# Side-chain changes in a nanobody against SpoVG

The target was septation protein SpoVG from Phytoplasma.

Target sequence: MGTFENEDSQSNLQVTNVKVNLYPNSKTRLRGKASITLNDCFVVHGIKIIEGERSLFIAMPSTKNSKGVYIDIAHPITQETRQMIEEECKKVFQEVTENNSQLEGNGPIEDDILSV

Starting nanobody, numbered sequentially along the chain: EVQLVESGGGLVQPGRSLTLSCAASGFTVHGYAMGWYRQAPGKQRELVAAIILEGINYADSVKGRFTISRDNAKNSIYLQMNSLRPEDTALYYCAKGEPGYLTPILKGTNLYWGQGTQVTVSS

Backbone model:
């Protein structure tokens, strides 16, 4: 592993891995779910990859709190970070989609978080 | 290019209903966090209801009385307001957040706003 490259950006947050699970039989516009690894040390599960009218977009994971209000669990707070995460997820989604028949690893993330 | 056009406001008596509409252009409402805010005279704008994908949030003061909905074919969102009370009197704004996450629409920051439609509830 190379060194963490803090000096090359205003932010040192980087997506260092993306894992995508495809939903080819979805009845909705959901096309996949992603997990991202940040700086080789932190994972965010439950990112949804959704077909919009013009392009794919991602939805950050959310939960319903005890008051019945939906809130984001994890989300970017700057435009640059939002774009970075979206671009990395869409890139891997496209790669997995193009190689679907050859990649057994595009199978389920079978953890319970994807079933909720 | 992005536009939000609210309609459906008016003067109504307490206990009656209104439906507000917000027609969007320049983007598609599907995938965006969208919401209704309101501002009563002398008060700050407050969130009334927000809708994303499958999730809907309501302010406590309107739960059970108001319903937000989205019609992707008409590129619109709606606010059905039942059992209206004088304290619901306000200028109601449609608001557009960011695609895929709730925090801007919930905090009222970095939103695109419509011009608003007046709802007045009085006897």
């Amino acid at each position: 592993m190379g060194t963490f490259e803090n000096e090359d950006s205003q932010s040192n947050l980087q997506v260092t891995n993306v894992k995508v699970n495809l939903y080819p039989n979805s009845k909705t516009r959901l096309r996949g779910k992603a997990s991202i690894t940040l700086n080789d040390c932190f994972v965010v599960h439950g990112i949804k990859i959704i077909e919009g009218e013009r392009s794919l977009f991602i939805a950050m994971p959310s939960t319903k709190n005890s008051k019945g209000v939906y809130i984001d669990i994890a989300h970017p707070i700057t435009q640059e970070t939002r774009q970075m995460i979206e671009e990395e997820c869409k890139k891997v989604f496209q790669e997995v989609t193009e190689n679907n028949s050859q990649l057994e690893g595009n199978g389920p993330i079978e953890d319970d978080i994807l079933s909720v | 290019e992005v536009q939000l056009v609210e309609s459906g406001g008016g003067l109504v008596q307490p206990g009656r209903s209104l439906t507000l509409s917000c027609a969007a252009s320049g983007f598609t409402v599907h995938g965006y966090a969208m919401g209704w805010y309101r501002q009563a005279p002398g008060k700050q704008r407050e969130l009334v209801a927000a809708i994303i994908l499958e999730g809907i949030n309501y302010a406590d003061s309107v739960k059970g009385r108001f319903t937000i909905s989205r019609d992707n074919a008409k590129n619109s969102i709606y606010l059905q307001m039942n059992s209206l009370r004088p304290e619901d009197t306000a200028l109601y704004y449609c608001a557009k957040g960011e695609p895929g996450y709730l925090t801007p629409i919930l905090k009222g920051t970095n939103l695109y706003w419509g011009q608003g439609t007046q709802v007045t509830v009085s006897s």

All structures and changes in binding described here were predicted by computation, not measured experimentally.

## Trial 1: Leu53→Phe

Leu53, in the binder's CDR2 loop, rested against target Ile50. Replacing it with phenylalanine was expected to reduce affinity, so the starting design remained the baseline. The variant could not be placed reliably on the target, leaving no contacts to explain the result.

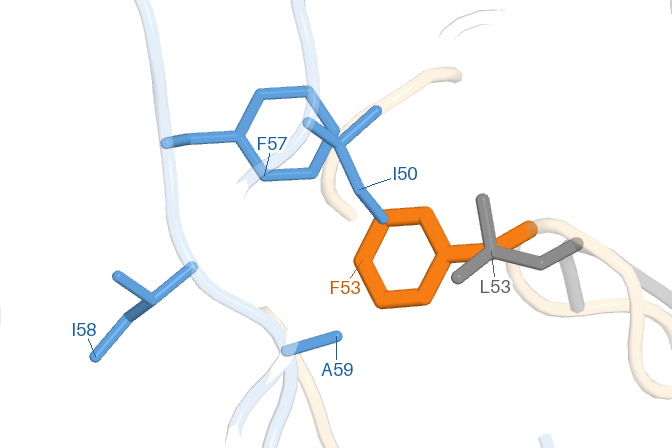
Leu53→Phe, with the old side chain in gray, the new one in orange, and target Ile50, Phe57, Ile58 and Ala59 in blue. Only one of the repeated predictions is pictured each time, with dashes for its possible hydrogen bonds; only those that persist from model to model count as bonds in the text.

## Trial 2: Leu102→Trp

In the binder's CDR3, Leu102 lay against target Tyr70 and Ile71, and its backbone hydrogen-bonded to target Asp72. Tryptophan was expected to enhance affinity and entered the baseline. It kept the backbone bond and packed against target Tyr70 and Asp72. Its broad indole ring probably covered this stretch of strand better than leucine had.

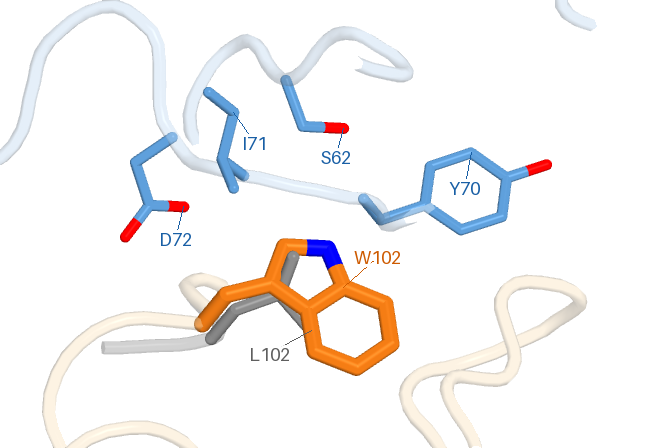
Leu102→Trp beside target Ser62, Tyr70, Ile71 and Asp72.

## Trial 3: Trp102→Phe

Phenylalanine replaced the binder's new Trp102, which touched target Tyr70 and Asp72. This change was expected to reduce affinity sharply, and tryptophan stayed. Phe102 retained the backbone bond and the Tyr70 contact but no longer packed against Asp72, suggesting that the smaller ring covered too little. Binder Thr28 also lost contact with target Glu53.

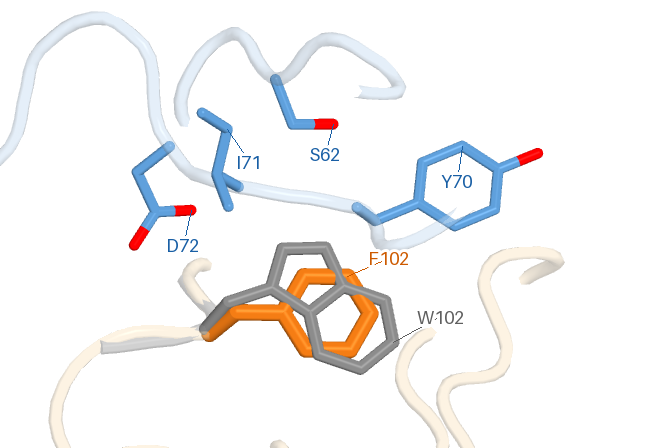
Trp102→Phe with target Tyr70, Ile71 and Asp72.

## Trial 4: Trp102→Tyr

The same binder tryptophan, lying across target Tyr70 and Asp72, was changed to tyrosine. Predicted affinity fell, and the baseline held. Tyr102 kept the backbone bond and touched target Ser62 and Tyr70, but it too lost the packing against Asp72. Aromatic character alone apparently could not substitute for the indole's size and shape.

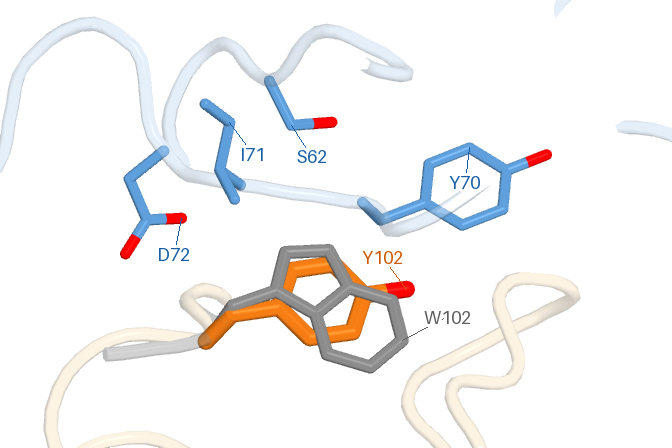
Trp102→Tyr near target Ser62, Tyr70 and Asp72.

## Trial 5: Gly100→Trp

Binder Gly100 in CDR3 formed a backbone-to-backbone hydrogen bond with target Met60. Tryptophan here was expected to reduce affinity and was not kept. The bond survived, and the ring added contacts with target Ile58, Met60 and Arg82. Glycine permits backbone angles that other residues disfavor, so loop strain may have outweighed the extra packing.

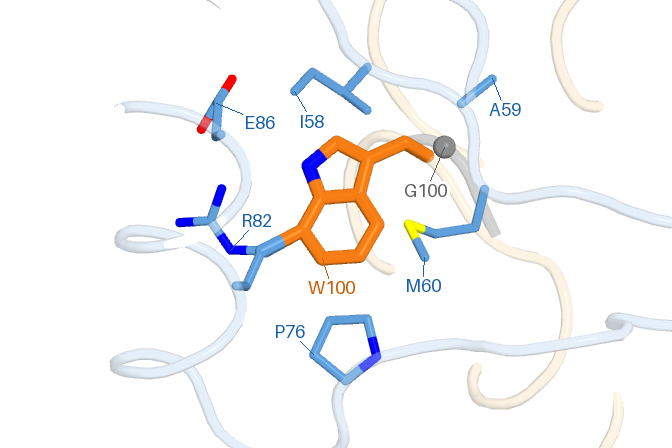
Gly100→Trp among target Ile58, Met60, Pro76 and Arg82.

## Trial 6: Glu54→Ala

Glu54 in the binder's CDR2 had no lasting contact with the target. Shortening it to alanine left expected affinity about the same, and the baseline kept glutamate. Ala54 touched Ser115 near the target's C-terminus, a contact that seemed to contribute little.

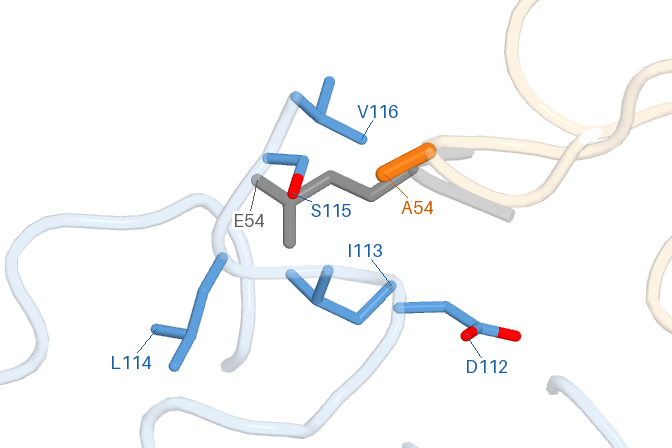
Glu54→Ala beside the target segment from Asp112 to Val116.

## Trial 7: Thr103→Leu

Binder Thr103 in CDR3 hydrogen-bonded through its side chain to target Asp72 and His75, packed against His75, and made a backbone bond to Asp72. Leucine was expected to reduce affinity, so threonine remained. Leu103 preserved the backbone bond and the packing, and binder Pro99 gained a backbone bond to target Arg82. The hydroxyl's bonds were gone, however, which was the likely cost.

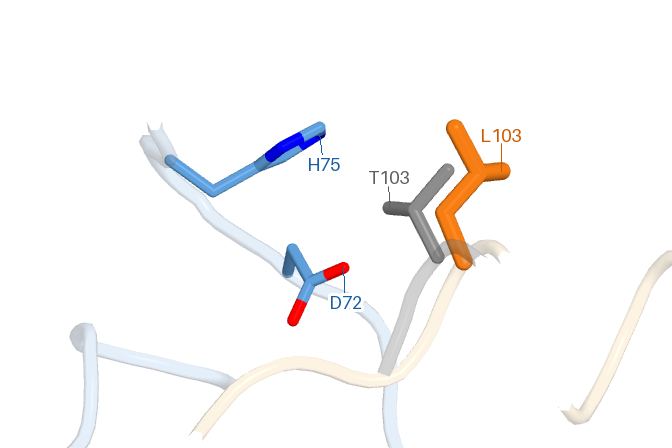
Thr103→Leu with target Asp72 and His75.

## Trial 8: Thr103→Val

Valine resembles threonine in shape, but it put a methyl group where the hydroxyl of binder Thr103 had bonded to target Asp72 and His75. The prediction was again reduced affinity, leaving the baseline unchanged. Val103 packed against both residues and kept the backbone bond. With shape so nearly preserved, this comparison pointed more directly to the hydroxyl as the useful feature.

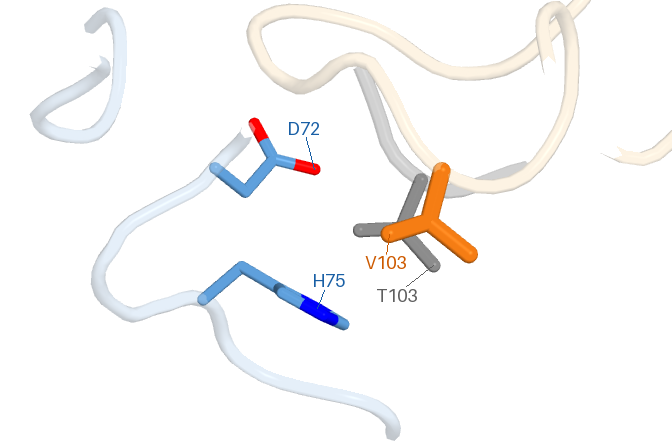
Thr103→Val next to target Asp72 and His75.

## Trial 9: Thr28→Glu

Thr28, in the binder's CDR1, touched Glu53 in a target loop. The change to glutamate was expected to enhance affinity and was carried forward alongside Trp102. Glu28 packed against target Gly52, Glu53 and Phe57 and hydrogen-bonded to the backbone of target Glu53 and Arg54. Its longer reach probably brought the carboxylate to backbone NH groups, which can welcome an acid even beside another acidic side chain.

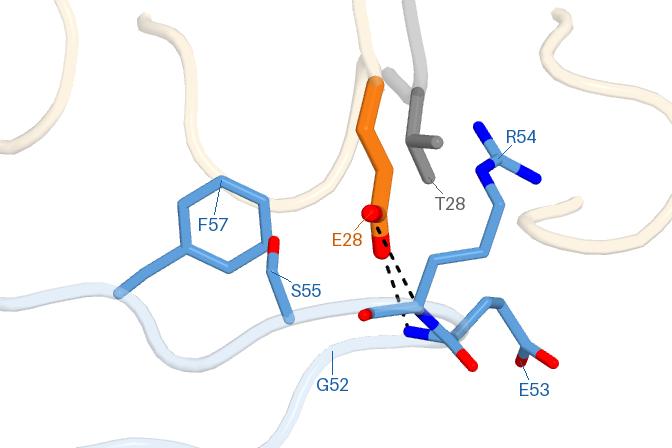
Thr28→Glu near target Gly52, Glu53, Arg54 and Phe57.

## Trial 10: Leu106→Asn

Binder Leu106 in CDR3 only grazed target Tyr70 and Ile71. With asparagine in its place, a large reduction in affinity was expected, and leucine was retained. No dependable model of the complex emerged. The light original contacts did not explain so large an effect, though leucine may have supported the fold of CDR3.

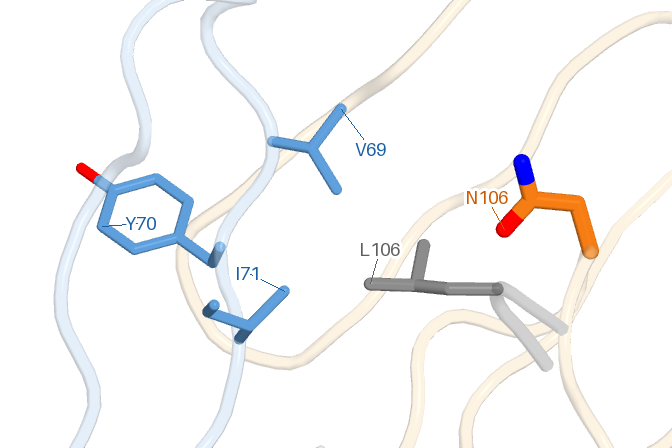
Leu106→Asn beside target Val69, Tyr70 and Ile71.

## Trial 11: Asn57→Tyr

Asn57 in the binder's CDR2 sat against target Val69 and Tyr70 and hydrogen-bonded to the Tyr70 backbone. Tyrosine was expected to reduce affinity greatly and was set aside. Only the Val69 contact remained. Binder Trp102 also lost its packing against target Asp72, and binder Thr103 its bond to target His75, suggesting that the bulky ring disturbed the neighboring interface.

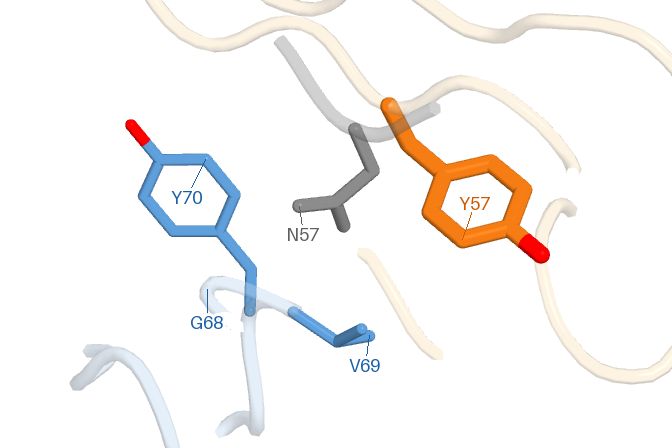
Asn57→Tyr with target Gly68, Val69 and Tyr70.

## Trial 12: Glu28→Ser

Serine replaced binder Glu28, which touched target Gly52, Glu53 and Phe57 and bonded to the nearby backbone. Expected affinity dropped, so glutamate stayed. Like the original threonine, Ser28 touched only target Glu53. Both hydroxyl side chains were probably too short to make glutamate's hydrogen bonds.

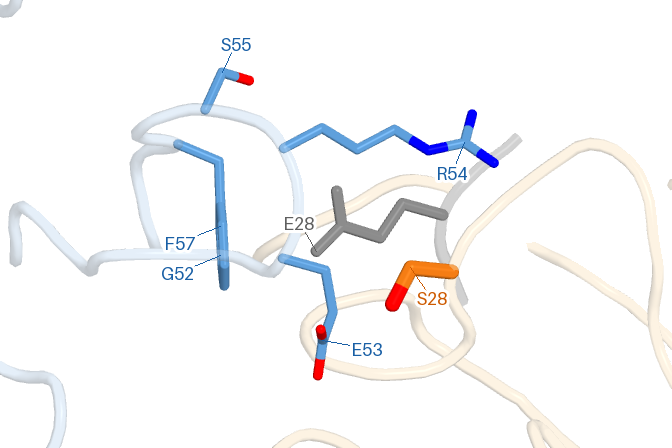
Glu28→Ser near target Gly52, Glu53, Arg54 and Phe57.

## Trial 13: Asn57→Leu

Binder Asn57, with its packing against target Val69 and Tyr70 and its bond to the Tyr70 backbone, was changed to leucine. A steep reduction in affinity was predicted, and the baseline stood. The variant had no trustworthy placement on the target. Leucine is close to asparagine in size, so its lack of a hydrogen-bonding side chain was a plausible cause.

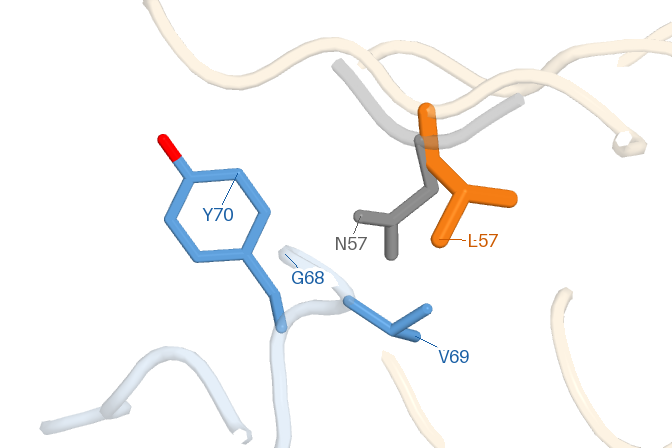
Asn57→Leu beside target Gly68, Val69 and Tyr70.

## Trial 14: Pro99→Arg

Pro99 in the binder's CDR3 leaned on Arg82 in a target helix. Arginine was expected to enhance affinity and joined Glu28 and Trp102 in the baseline. Arg99 packed against target Phe57, while its backbone hydrogen-bonded to target Arg82. No salt bridge appeared, so reach or a freer backbone may have mattered more than charge.

Elsewhere, binder Glu28 lost its contact with target Gly52 and its bond to target Arg54, and sat close to the like charge of target Glu53. Binder Tyr101 also stopped packing against target Asp72.

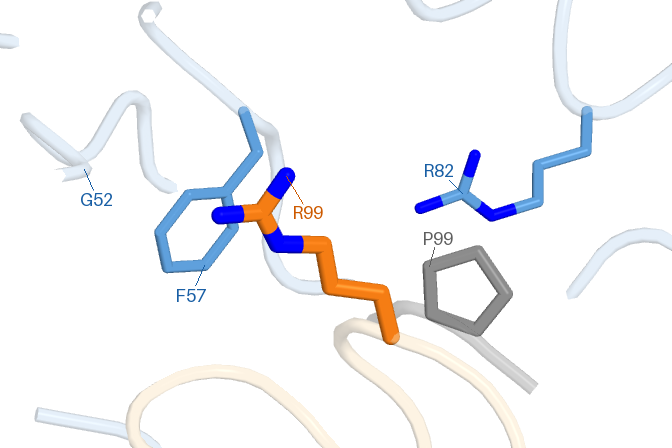
Pro99→Arg among target Gly52, Phe57 and Arg82.

## Trial 15: Asn57→Arg

Binder Asn57 still touched target Val69 and Tyr70 and bonded to the latter's backbone. Substituting arginine was expected to reduce affinity severely, so asparagine was kept. Arg57 touched only Val69, although binder Glu28 regained its contacts with target Gly52 and Arg54. Arginine can donate hydrogen bonds, but it was probably too long to make this one.

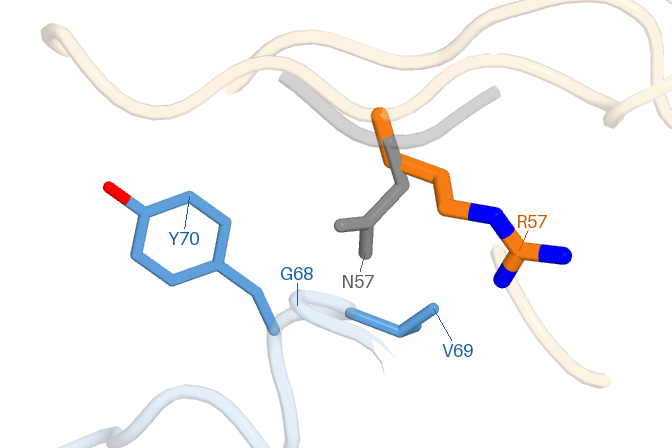
Asn57→Arg near target Gly68, Val69 and Tyr70.

## Trial 16: Ile52→Val

Binder Ile52 in CDR2 made no persistent contact with the target. Valine left predicted affinity essentially unchanged and was not adopted. It did not engage the target either, which probably explained why removing a carbon mattered so little.

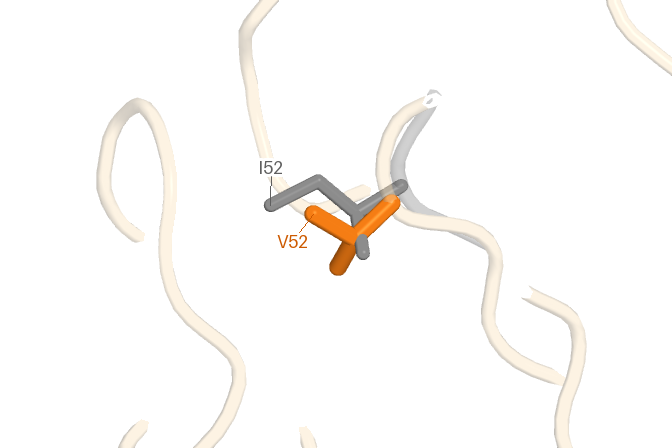
Ile52→Val, with no target residue near enough to be drawn.

## Trial 17: Gly31→Tyr

Gly31 in the binder's CDR1 lightly brushed target Phe57. Tyrosine was expected to reduce affinity, and glycine remained. Tyr31 packed against target Gly52 and Phe57 and bonded to the backbone of target Glu53, Arg54 and Ser55. Meanwhile, binder Glu28 left target Glu53 for a salt bridge with target Arg54, and binder His30 met target Gly52. These added contacts did not explain the decline, though fitting the ring may have forced CDR1 into a less favorable arrangement.

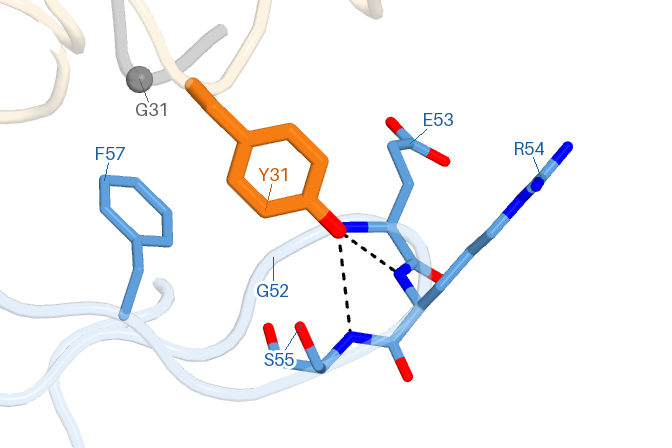
Gly31→Tyr beside target Gly52, Glu53, Arg54, Ser55 and Phe57.

## Trial 18: Leu53→Phe

In the current baseline, binder Leu53 touched target Ile50, Phe57 and Val116. Phenylalanine was expected to enhance affinity and was carried forward. Its ring lay on a hydrophobic patch formed by target Ile50, Phe57 and Ala59. Target Arg29 gained a salt bridge with binder Glu28 and a hydrogen bond with binder His30, while binder Glu98 formed a salt bridge with target Arg82.

The same change had reduced predicted affinity in trial 1. Glu28, Arg99 and Trp102 had since entered the binder and may have positioned it to accommodate the ring, but no trial isolated which of them mattered.

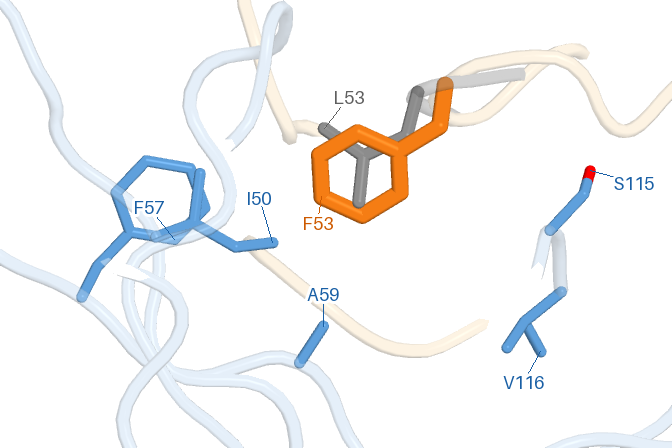
Leu53→Phe among target Ile50, Phe57, Ala59 and Val116.

## Trial 19: Asn57→Ser

Serine replaced binder Asn57, which packed against target Val69 and Tyr70 and bonded to the Tyr70 backbone. The change was expected to reduce affinity and was not retained. Ser57 kept the bond and the Val69 contact but lost the Tyr70 packing, while binder Lys63 gained a bond to the backbone of target Lys67. The penalty was milder than with tyrosine, leucine or arginine, suggesting that the bond mattered greatly and that asparagine's fit added to it.

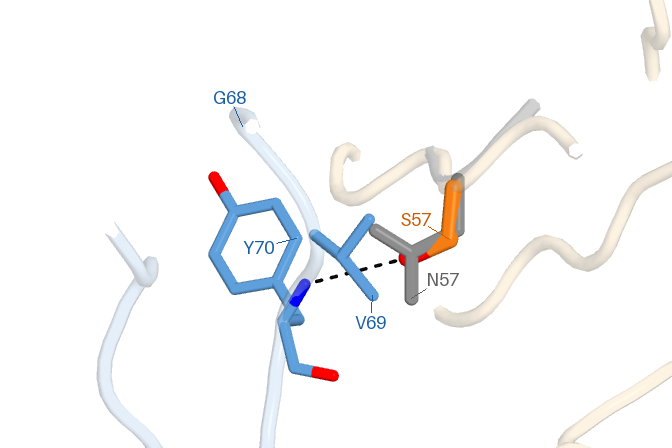
Asn57→Ser with target Gly68, Val69 and Tyr70.

## The design with Thr28→Glu, Leu53→Phe, Pro99→Arg and Leu102→Trp

The baseline from trial 18 was the best design overall. Its interface was modelled with confidence, and its changes together were expected to enhance affinity greatly over the starting nanobody.

Final sequence: EVQLVESGGGLVQPGRSLTLSCAASGFEVHGYAMGWYRQAPGKQRELVAAIIFEGINYADSVKGRFTISRDNAKNSIYLQMNSLRPEDTALYYCAKGERGYWTPILKGTNLYWGQGTQVTVSS

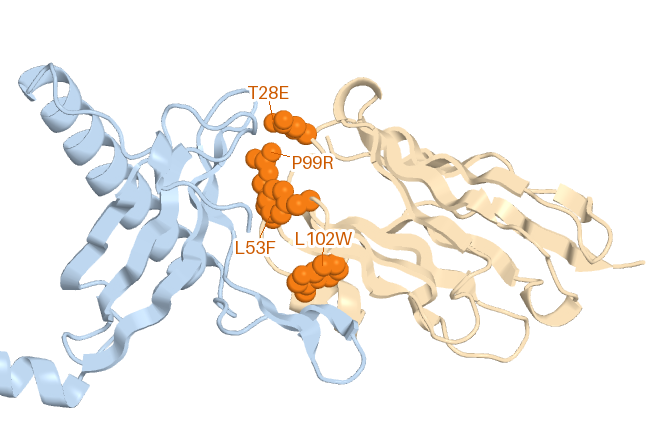
The whole final complex, with the target in pale blue, the binder in pale orange, and side chains that differ from the start as orange spheres.

## What SpoVG wants from a binder

The predictions favored a CDR3 fitted against target Met60 and the stretch from Tyr70 to Pro76. On the binder, this meant glycine at 100, a broad indole at 102 and threonine's hydroxyl at 103. Binder Tyr101 also packed here but was never varied. In CDR2, they favored a compact amide at 57 to bond to the target's Tyr70 backbone.

Around target Phe57, the preferred binder residues were arginine at 99 and, with the other retained changes present, phenylalanine at 53. Binder position 28 suited a long acidic side chain able to reach target Arg29 and the backbone of target Glu53.

The predictions argued against large rings at binder positions 31 and 100, smaller rings at 102, nonpolar replacements at 103, and bulky or nonpolar residues at 57, where even serine fell short. They also favored keeping binder Leu106 over a polar asparagine, however lightly the leucine touched the target.